The surface that this minibinder covered was a patch of helices and loops on a DUF3828 domain-containing protein from Aquibium. It combined aromatic side chains, many acidic groups and loop backbone available for hydrogen bonding. Nothing was measured in a laboratory: the structures were predicted, and each effect was judged by the model's score for the interface.

The target sequence, possibly one domain of the full protein, was: MKFVLAASLLFASAFAAQAGPAADAVAAFYKNPDVAFDADQRDRFVDPARALLDANDRLWEEQQEACIGFSFVIDGQDWDEDEIASTLELSESVQGDGAIVMARFSNFGETRTLEWTLERSGRAWRVADVMSLQGDWRLSELTCGG

The 72-residue starting binder was: FEEALREVGINPAELPKFFRMQLRRLLPRLARRIAERARRGEDAEEEDREETLRALRRFLRAYRRFRREQRQ

On the target, the helical part of the site included the rings of F37 and W60 and the acids D34, D57 and E61. The loop part included Q64 to A66, I68 to S71, and G76 to W79. The binder's second helix reached from target Q77, where binder K17 and F18 made backbone hydrogen bonds, across to target W60 and E61. Its third helix lay along target W60 and the loop beginning at Q64. The starting design served as the first lead, and each variant was built on, and compared with, the current lead.

The first mutation, A62F in the third helix, was computed to be favorable. The alanine had only grazed target Q64 and E65, whereas the phenylalanine packed against target W60 and A66. A few contacts disappeared elsewhere, including that of binder F66 with target I68, but filling the space beside the tryptophan with a large nonpolar ring apparently outweighed them. This variant became the current lead.

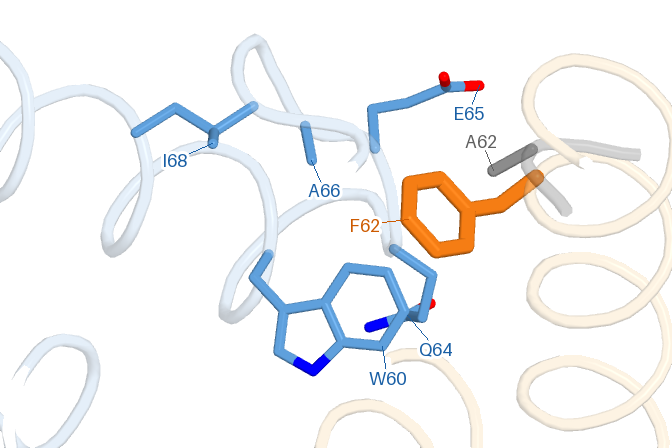
A62F is shown near target W60, Q64, E65 and A66, with the old side chain in gray, the new one in orange and target residues in blue. Only one of the repeated predictions is pictured each time, with dashes for its possible hydrogen bonds; some don't hold up in repeat predictions, and the text doesn't count them.

F19Q/F62Y/R65N scored far below the current lead. Binder position 19 traded packing on target Q77 for a hydrogen bond, and position 65 lost its salt bridge to target E65. The tyrosine at 62 kept the phenylalanine's partners and added target E65 and G69, while binder L26 came off target W60. Burying polar groups costs them their bonds to water, which may have mattered here, but no single mutation could be blamed.

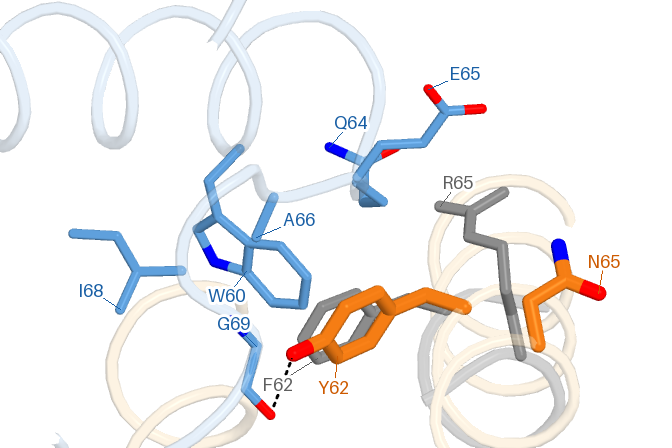
F62Y and R65N are shown with target W60, E65, A66 and G69.

F62V, tried alone, was expected to hurt. Valine still reached target W60 and also touched E65, but it gave up target A66, and binder R25 no longer rested against the tryptophan. Nonpolar character alone therefore seemed insufficient at position 62. A short, branched side chain probably filled the space less well than a ring, and valine is also less comfortable in a helix.

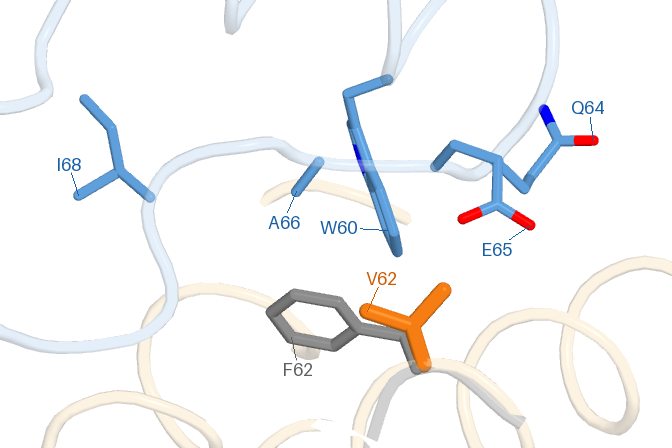
F62V is shown with target W60, E65 and A66.

Q22M/F62A/F66E was much inferior by the score. Methionine at binder position 22 lay against target W60, as the glutamine had. The return to alanine at 62 removed the ring from that tryptophan, and glutamate at 66 stayed on target G69 but lost a backbone hydrogen bond to Q77. Undoing A62F was a likely part of the cost, and a new negative charge near an acidic target may have added to it.

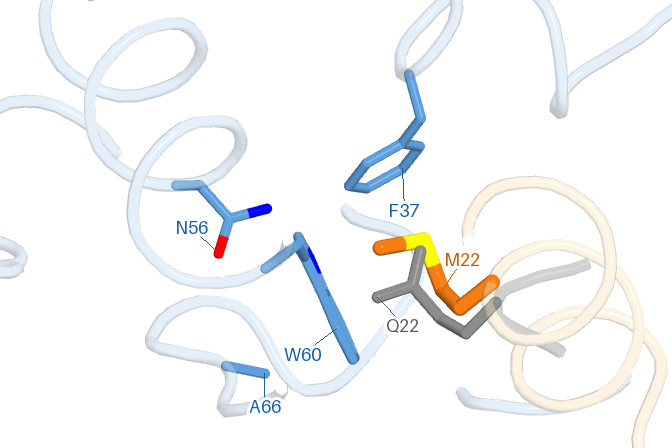
Q22M is shown with target F37, N56, W60 and A66.

With A55V, the score was essentially unchanged. This third-helix position went from brushing target Q64 to packing against it. A small nonpolar contact with a polar side chain presumably offered little, a reminder that an added contact need not improve a design. The A62F design remained the current lead.

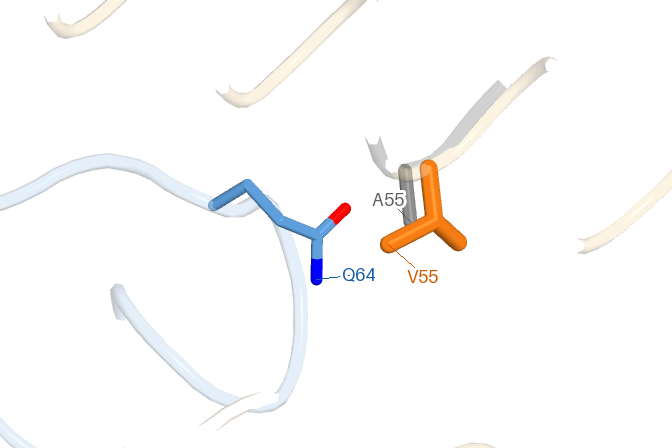
A55V is shown beside target Q64.

F19L/R65A/R67E was expected to reduce affinity greatly. Leucine at binder position 19 scarcely reached target Q77, where the phenylalanine had packed. Alanine at 65 could not keep the salt bridge to target E65, and position 67 lost its faint contact with Q77. Binder F62 also parted from target W60, so the disturbance extended beyond the mutated residues, although the share of each was unresolved.

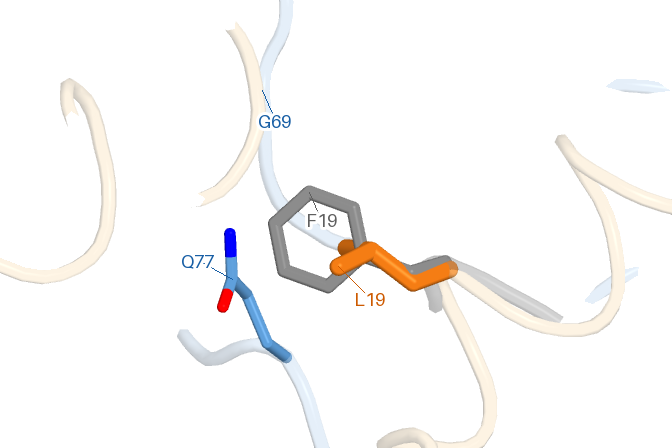
F19L is shown with target G69 and Q77.

The variant F18D/F19H/F66L was computed to be highly unfavorable. In the current lead, binder F18 nestled among target F37, G69, F70, S71 and Q77, with binder F19 on Q77 and binder F66 on G69. The variant could not be placed reliably on the target, so its contacts could not be described. Losing three phenyl rings, and putting a charge where the most enclosed one had been, plausibly removed an anchor.

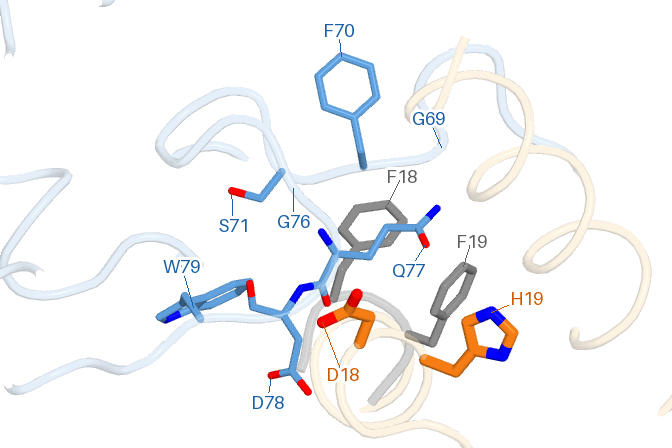
F18D and F19H are shown with the variant laid onto the earlier design's pose, near target G69, F70, S71 and Q77.

Q22V/A55S/R65D scored below the current lead. Valine at binder position 22 kept contact with target W60, but serine at 55 and aspartate at 65 found no lasting partner, and binder R25 left the tryptophan. All three new residues favor helices less than those they replaced, so a less stable scaffold was one possible explanation, alongside the thinner cover on target W60.

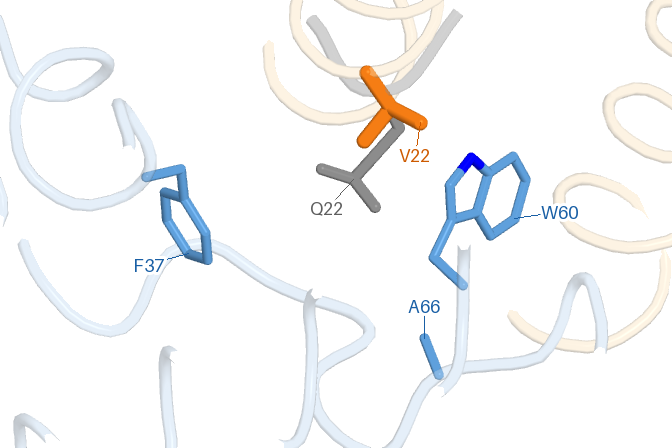
Q22V is shown with target F37, W60 and A66.

K17T/R25K/Q70M was expected to reduce affinity. Threonine at binder position 17 preserved the backbone hydrogen bonds to target Q77 and D78, but the salt bridge to D78 became a plain hydrogen bond, and both the bond to the W79 backbone and the E81 contact vanished. Lysine at 25 bonded to the backbone of target F37, abandoning the arginine's salt bridge with D57 and its packing on W60. Methionine at 70 gained a contact with target Q77. The lost ion pairs were a reasonable suspect, and R25K showed that keeping a charge did not guarantee keeping its partner.

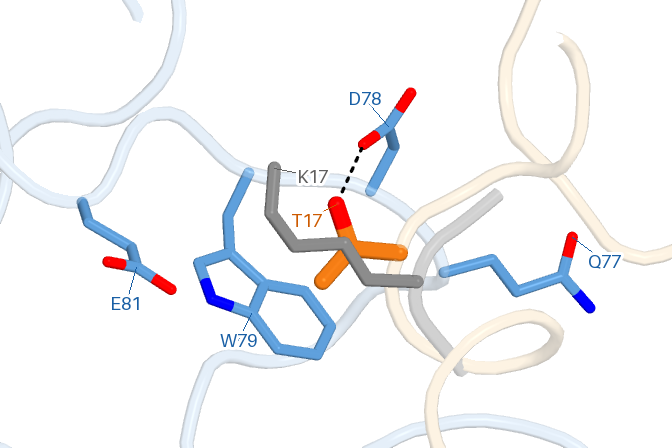
K17T is shown with target Q77, D78, W79 and E81.

Q22M/R29I/A55R was expected to enhance affinity. Methionine at binder position 22 stayed on target W60, offering a less polar surface than glutamine. Isoleucine at 29 exchanged a hydrogen bond to the backbone of target E61 for packing on W60 and E61, while arginine at 55 now bonded to that backbone and lay against target Q64. Together they seemed to enclose the tryptophan more fully while still satisfying the nearby backbone, though none could be credited alone. All three were carried forward with A62F as the current lead.

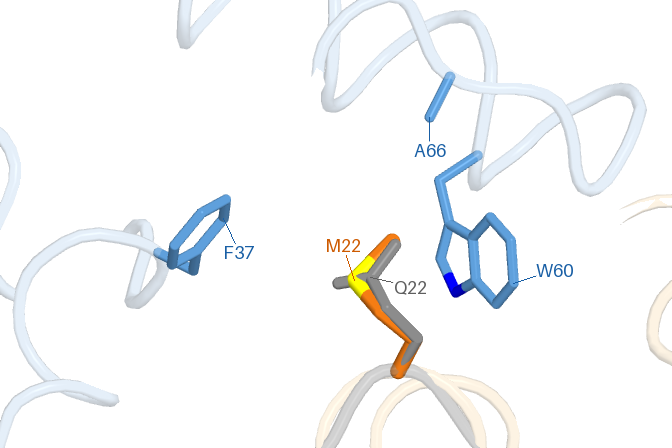
Q22M is shown beside target F37, W60 and A66.

On this background, Q70M made no appreciable difference to the score. Neither glutamine nor methionine at this position in the binder's tail held a steady contact. The packing on target Q77 seen when the same mutation accompanied K17T and R25K did not recur.

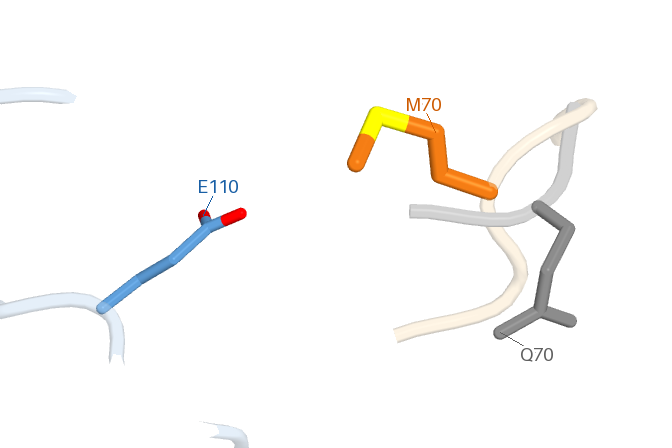
Q70M is shown with target E110.

R67H scored about level with the current lead. Binder position 67 lay just past the third helix, and both side chains only skimmed target Q77. There appeared to be little interaction to lose, even with the positive charge largely removed.

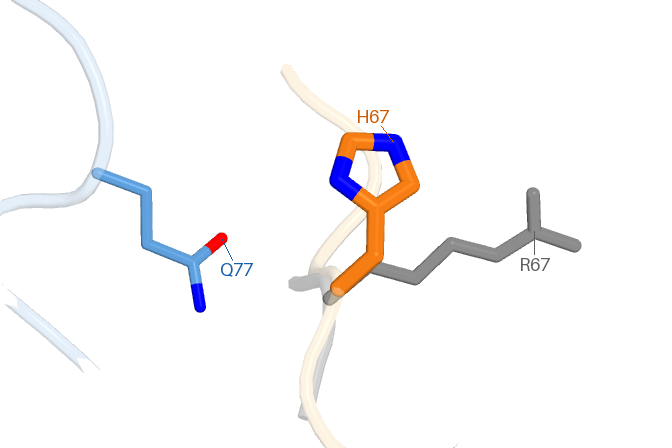
R67H is shown beside target Q77.

The mutation R71P was computed to be neutral. The binder's next-to-last residue had no stable contact with the target before or after. Proline often disrupts a helix, but in a terminal loop its restricted backbone was probably easy to accommodate.

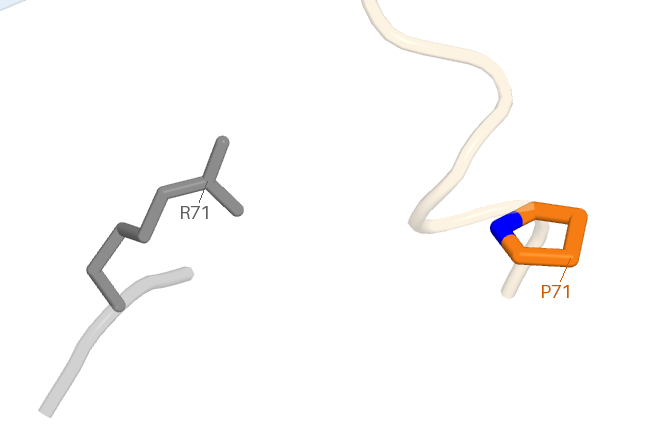
R71P is shown with the old binder laid onto the new pose and no target residue near enough to draw.

R65L was expected neither to help nor to hurt. Leucine removed the salt bridge from the binder's third helix to target E65 and made no steady contact in its place; binder P16 also came away from target Q77. This was the first test of position 65 alone, and it suggested that the earlier losses involving this position owed more to the accompanying mutations, although the substitutions and the lead had differed.

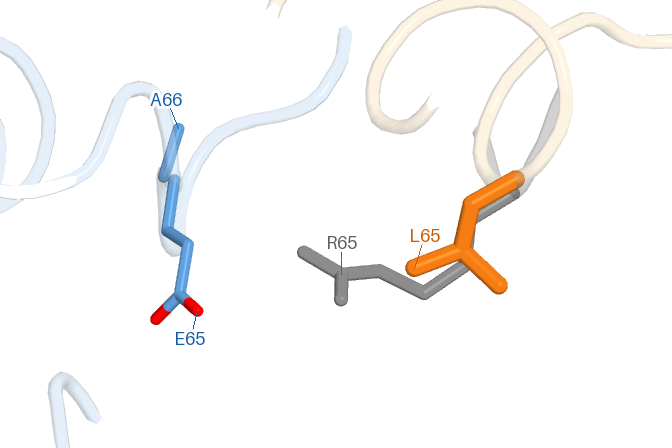
R65L is shown with target E65 and A66.

M21A/R25Q/F66L was inferior by the score. Binder M21 had lain across target D34 and F37, whereas alanine only just reached D34. Glutamine at 25 retained target W60 but lost the salt bridge to D57. Leucine at 66 made marginal contact with target G69 and lacked the backbone hydrogen bond to Q77, while binder F62 shifted from target W60 toward E65. With several parts of the interface thinned at once, the cost could not be assigned to one.

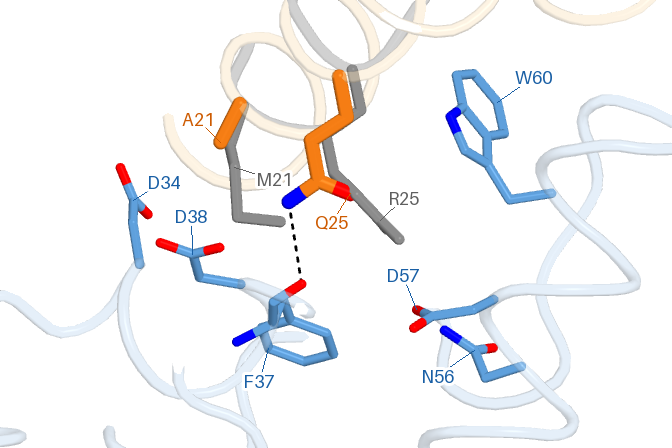
R25Q and M21A are shown with target D34, F37, D57 and W60.

R65M left the score about where it was. Like leucine, methionine gave up the salt bridge with target E65 and found no other partner. Ion pairs exposed to water often contribute little, because both charges are already well solvated when apart, and that may have been the case here.

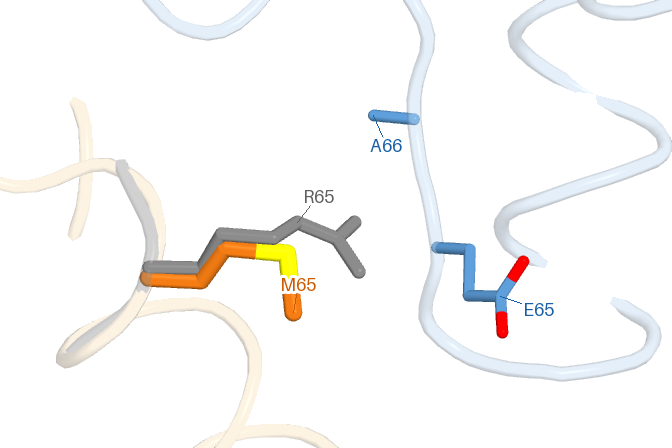
R65M is shown with target E65 and A66.

R55E/F62H/F66M was expected to hurt considerably. Glutamate at binder position 55 lost the hydrogen bond to the backbone of target E61 and most of the contact with Q64, from which binder R58 also withdrew. Histidine at 62 left target W60 and A66, turning to E65 and the Q64 backbone. Methionine at 66 kept the phenylalanine's contacts and added target A66. The contacts thus pointed toward positions 55 and 62, perhaps through charge repulsion and lost ring packing, without separating them.

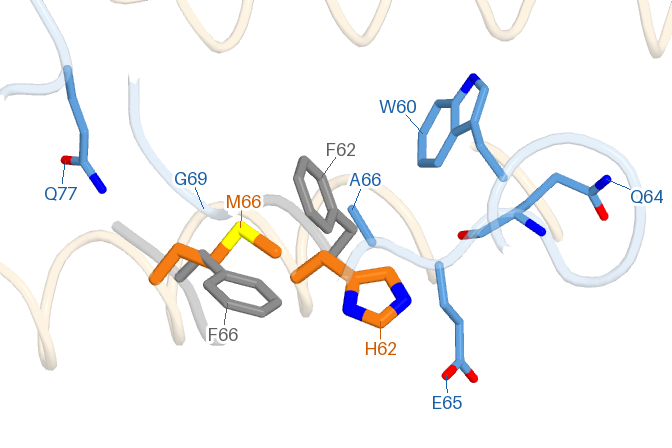
F66M and F62H are shown with target W60, Q64, A66, G69 and Q77.

The single mutation F59D scored far below the current lead. The phenylalanine, in the third helix, had packed on target W60, while the aspartate merely brushed Q64. Binder R55 and R58 lost their hydrogen bonds and binder R24 its salt bridge with target D34; new contacts from binder R33 and Y63 did not compensate. Here the effect belonged to one position, most likely because a short, charged side chain could not replace a ring beside the tryptophan.

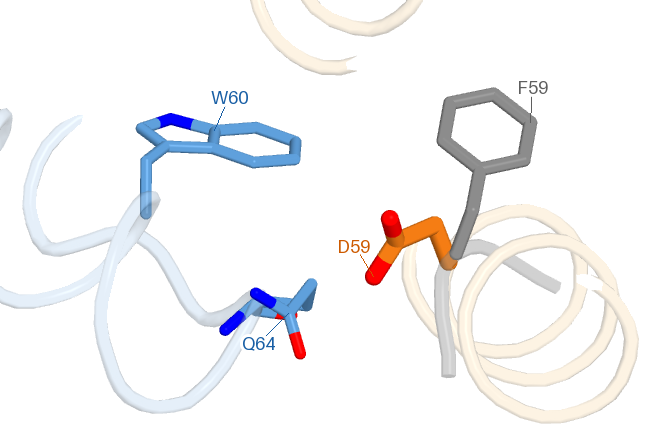
F59D is shown with target W60 and Q64.

R65E was roughly equal to the current lead by the score. The salt bridge to target E65 disappeared, and the new glutamate made no steady contact. Even charge reversal was tolerated at this binder position, in contrast to the acid at 59, which suggested that the cost of a negative charge depended on where it sat and what it replaced.

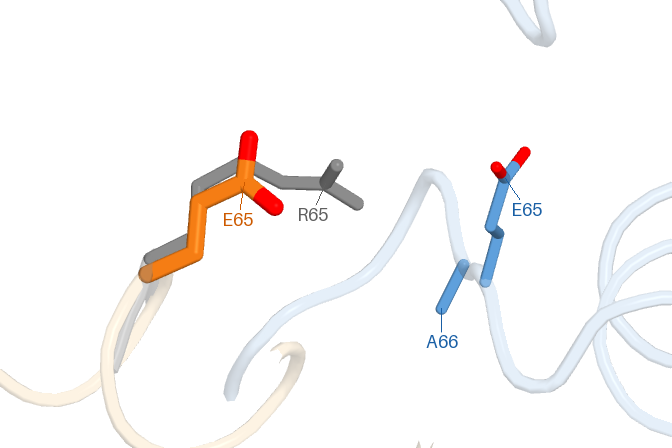
R65E is shown with target E65 and A66.

The best design overall was Q22M/R29I/A55R/F62-bearing, that is, A62F combined with Q22M/R29I/A55R. It scored far above the start, its interface was predicted with confidence, and its sequence was: FEEALREVGINPAELPKFFRMMLRRLLPILARRIAERARRGEDAEEEDREETLRRLRRFLRFYRRFRREQRQ

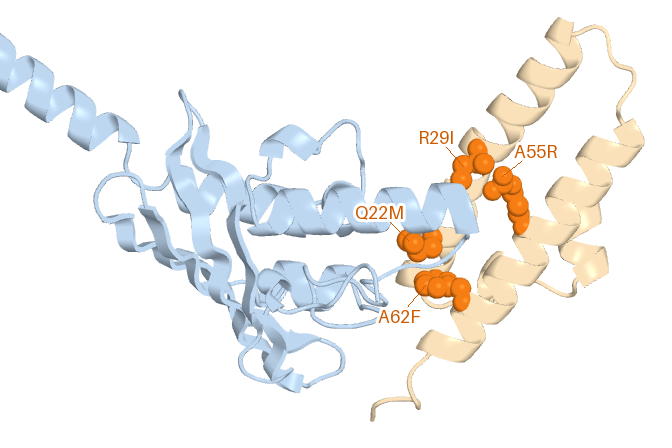
The whole final complex is shown with the target in pale blue, the binder in pale orange and the side chains that differ from the start as orange spheres.

Taken together, the predictions favored a binder that surrounded target W60 with nonpolar side chains. The clearest evidence was for phenylalanine at binder positions 59 and 62, with M22, I29 and the hydrogen-bonding R55 supported as a group. A second cluster, binder F18, F19 and F66, met the target loops around G69 and Q77, while binder M21 covered target F37. Long, positive side chains at binder positions 17 and 25 paired with target D78 and D57. Support for this second cluster, for M21 and for these ion pairs came only from combined mutations.

The predictions disfavored an acid at binder position 59 and a small side chain at 62, as well as combinations that made 62 more polar, stripped the rings from 18, 19 or 66, or put an acid at 55. Binder position 65 and tail positions 67, 70 and 71 tolerated every single mutation tried, and appeared to be the freest places to vary.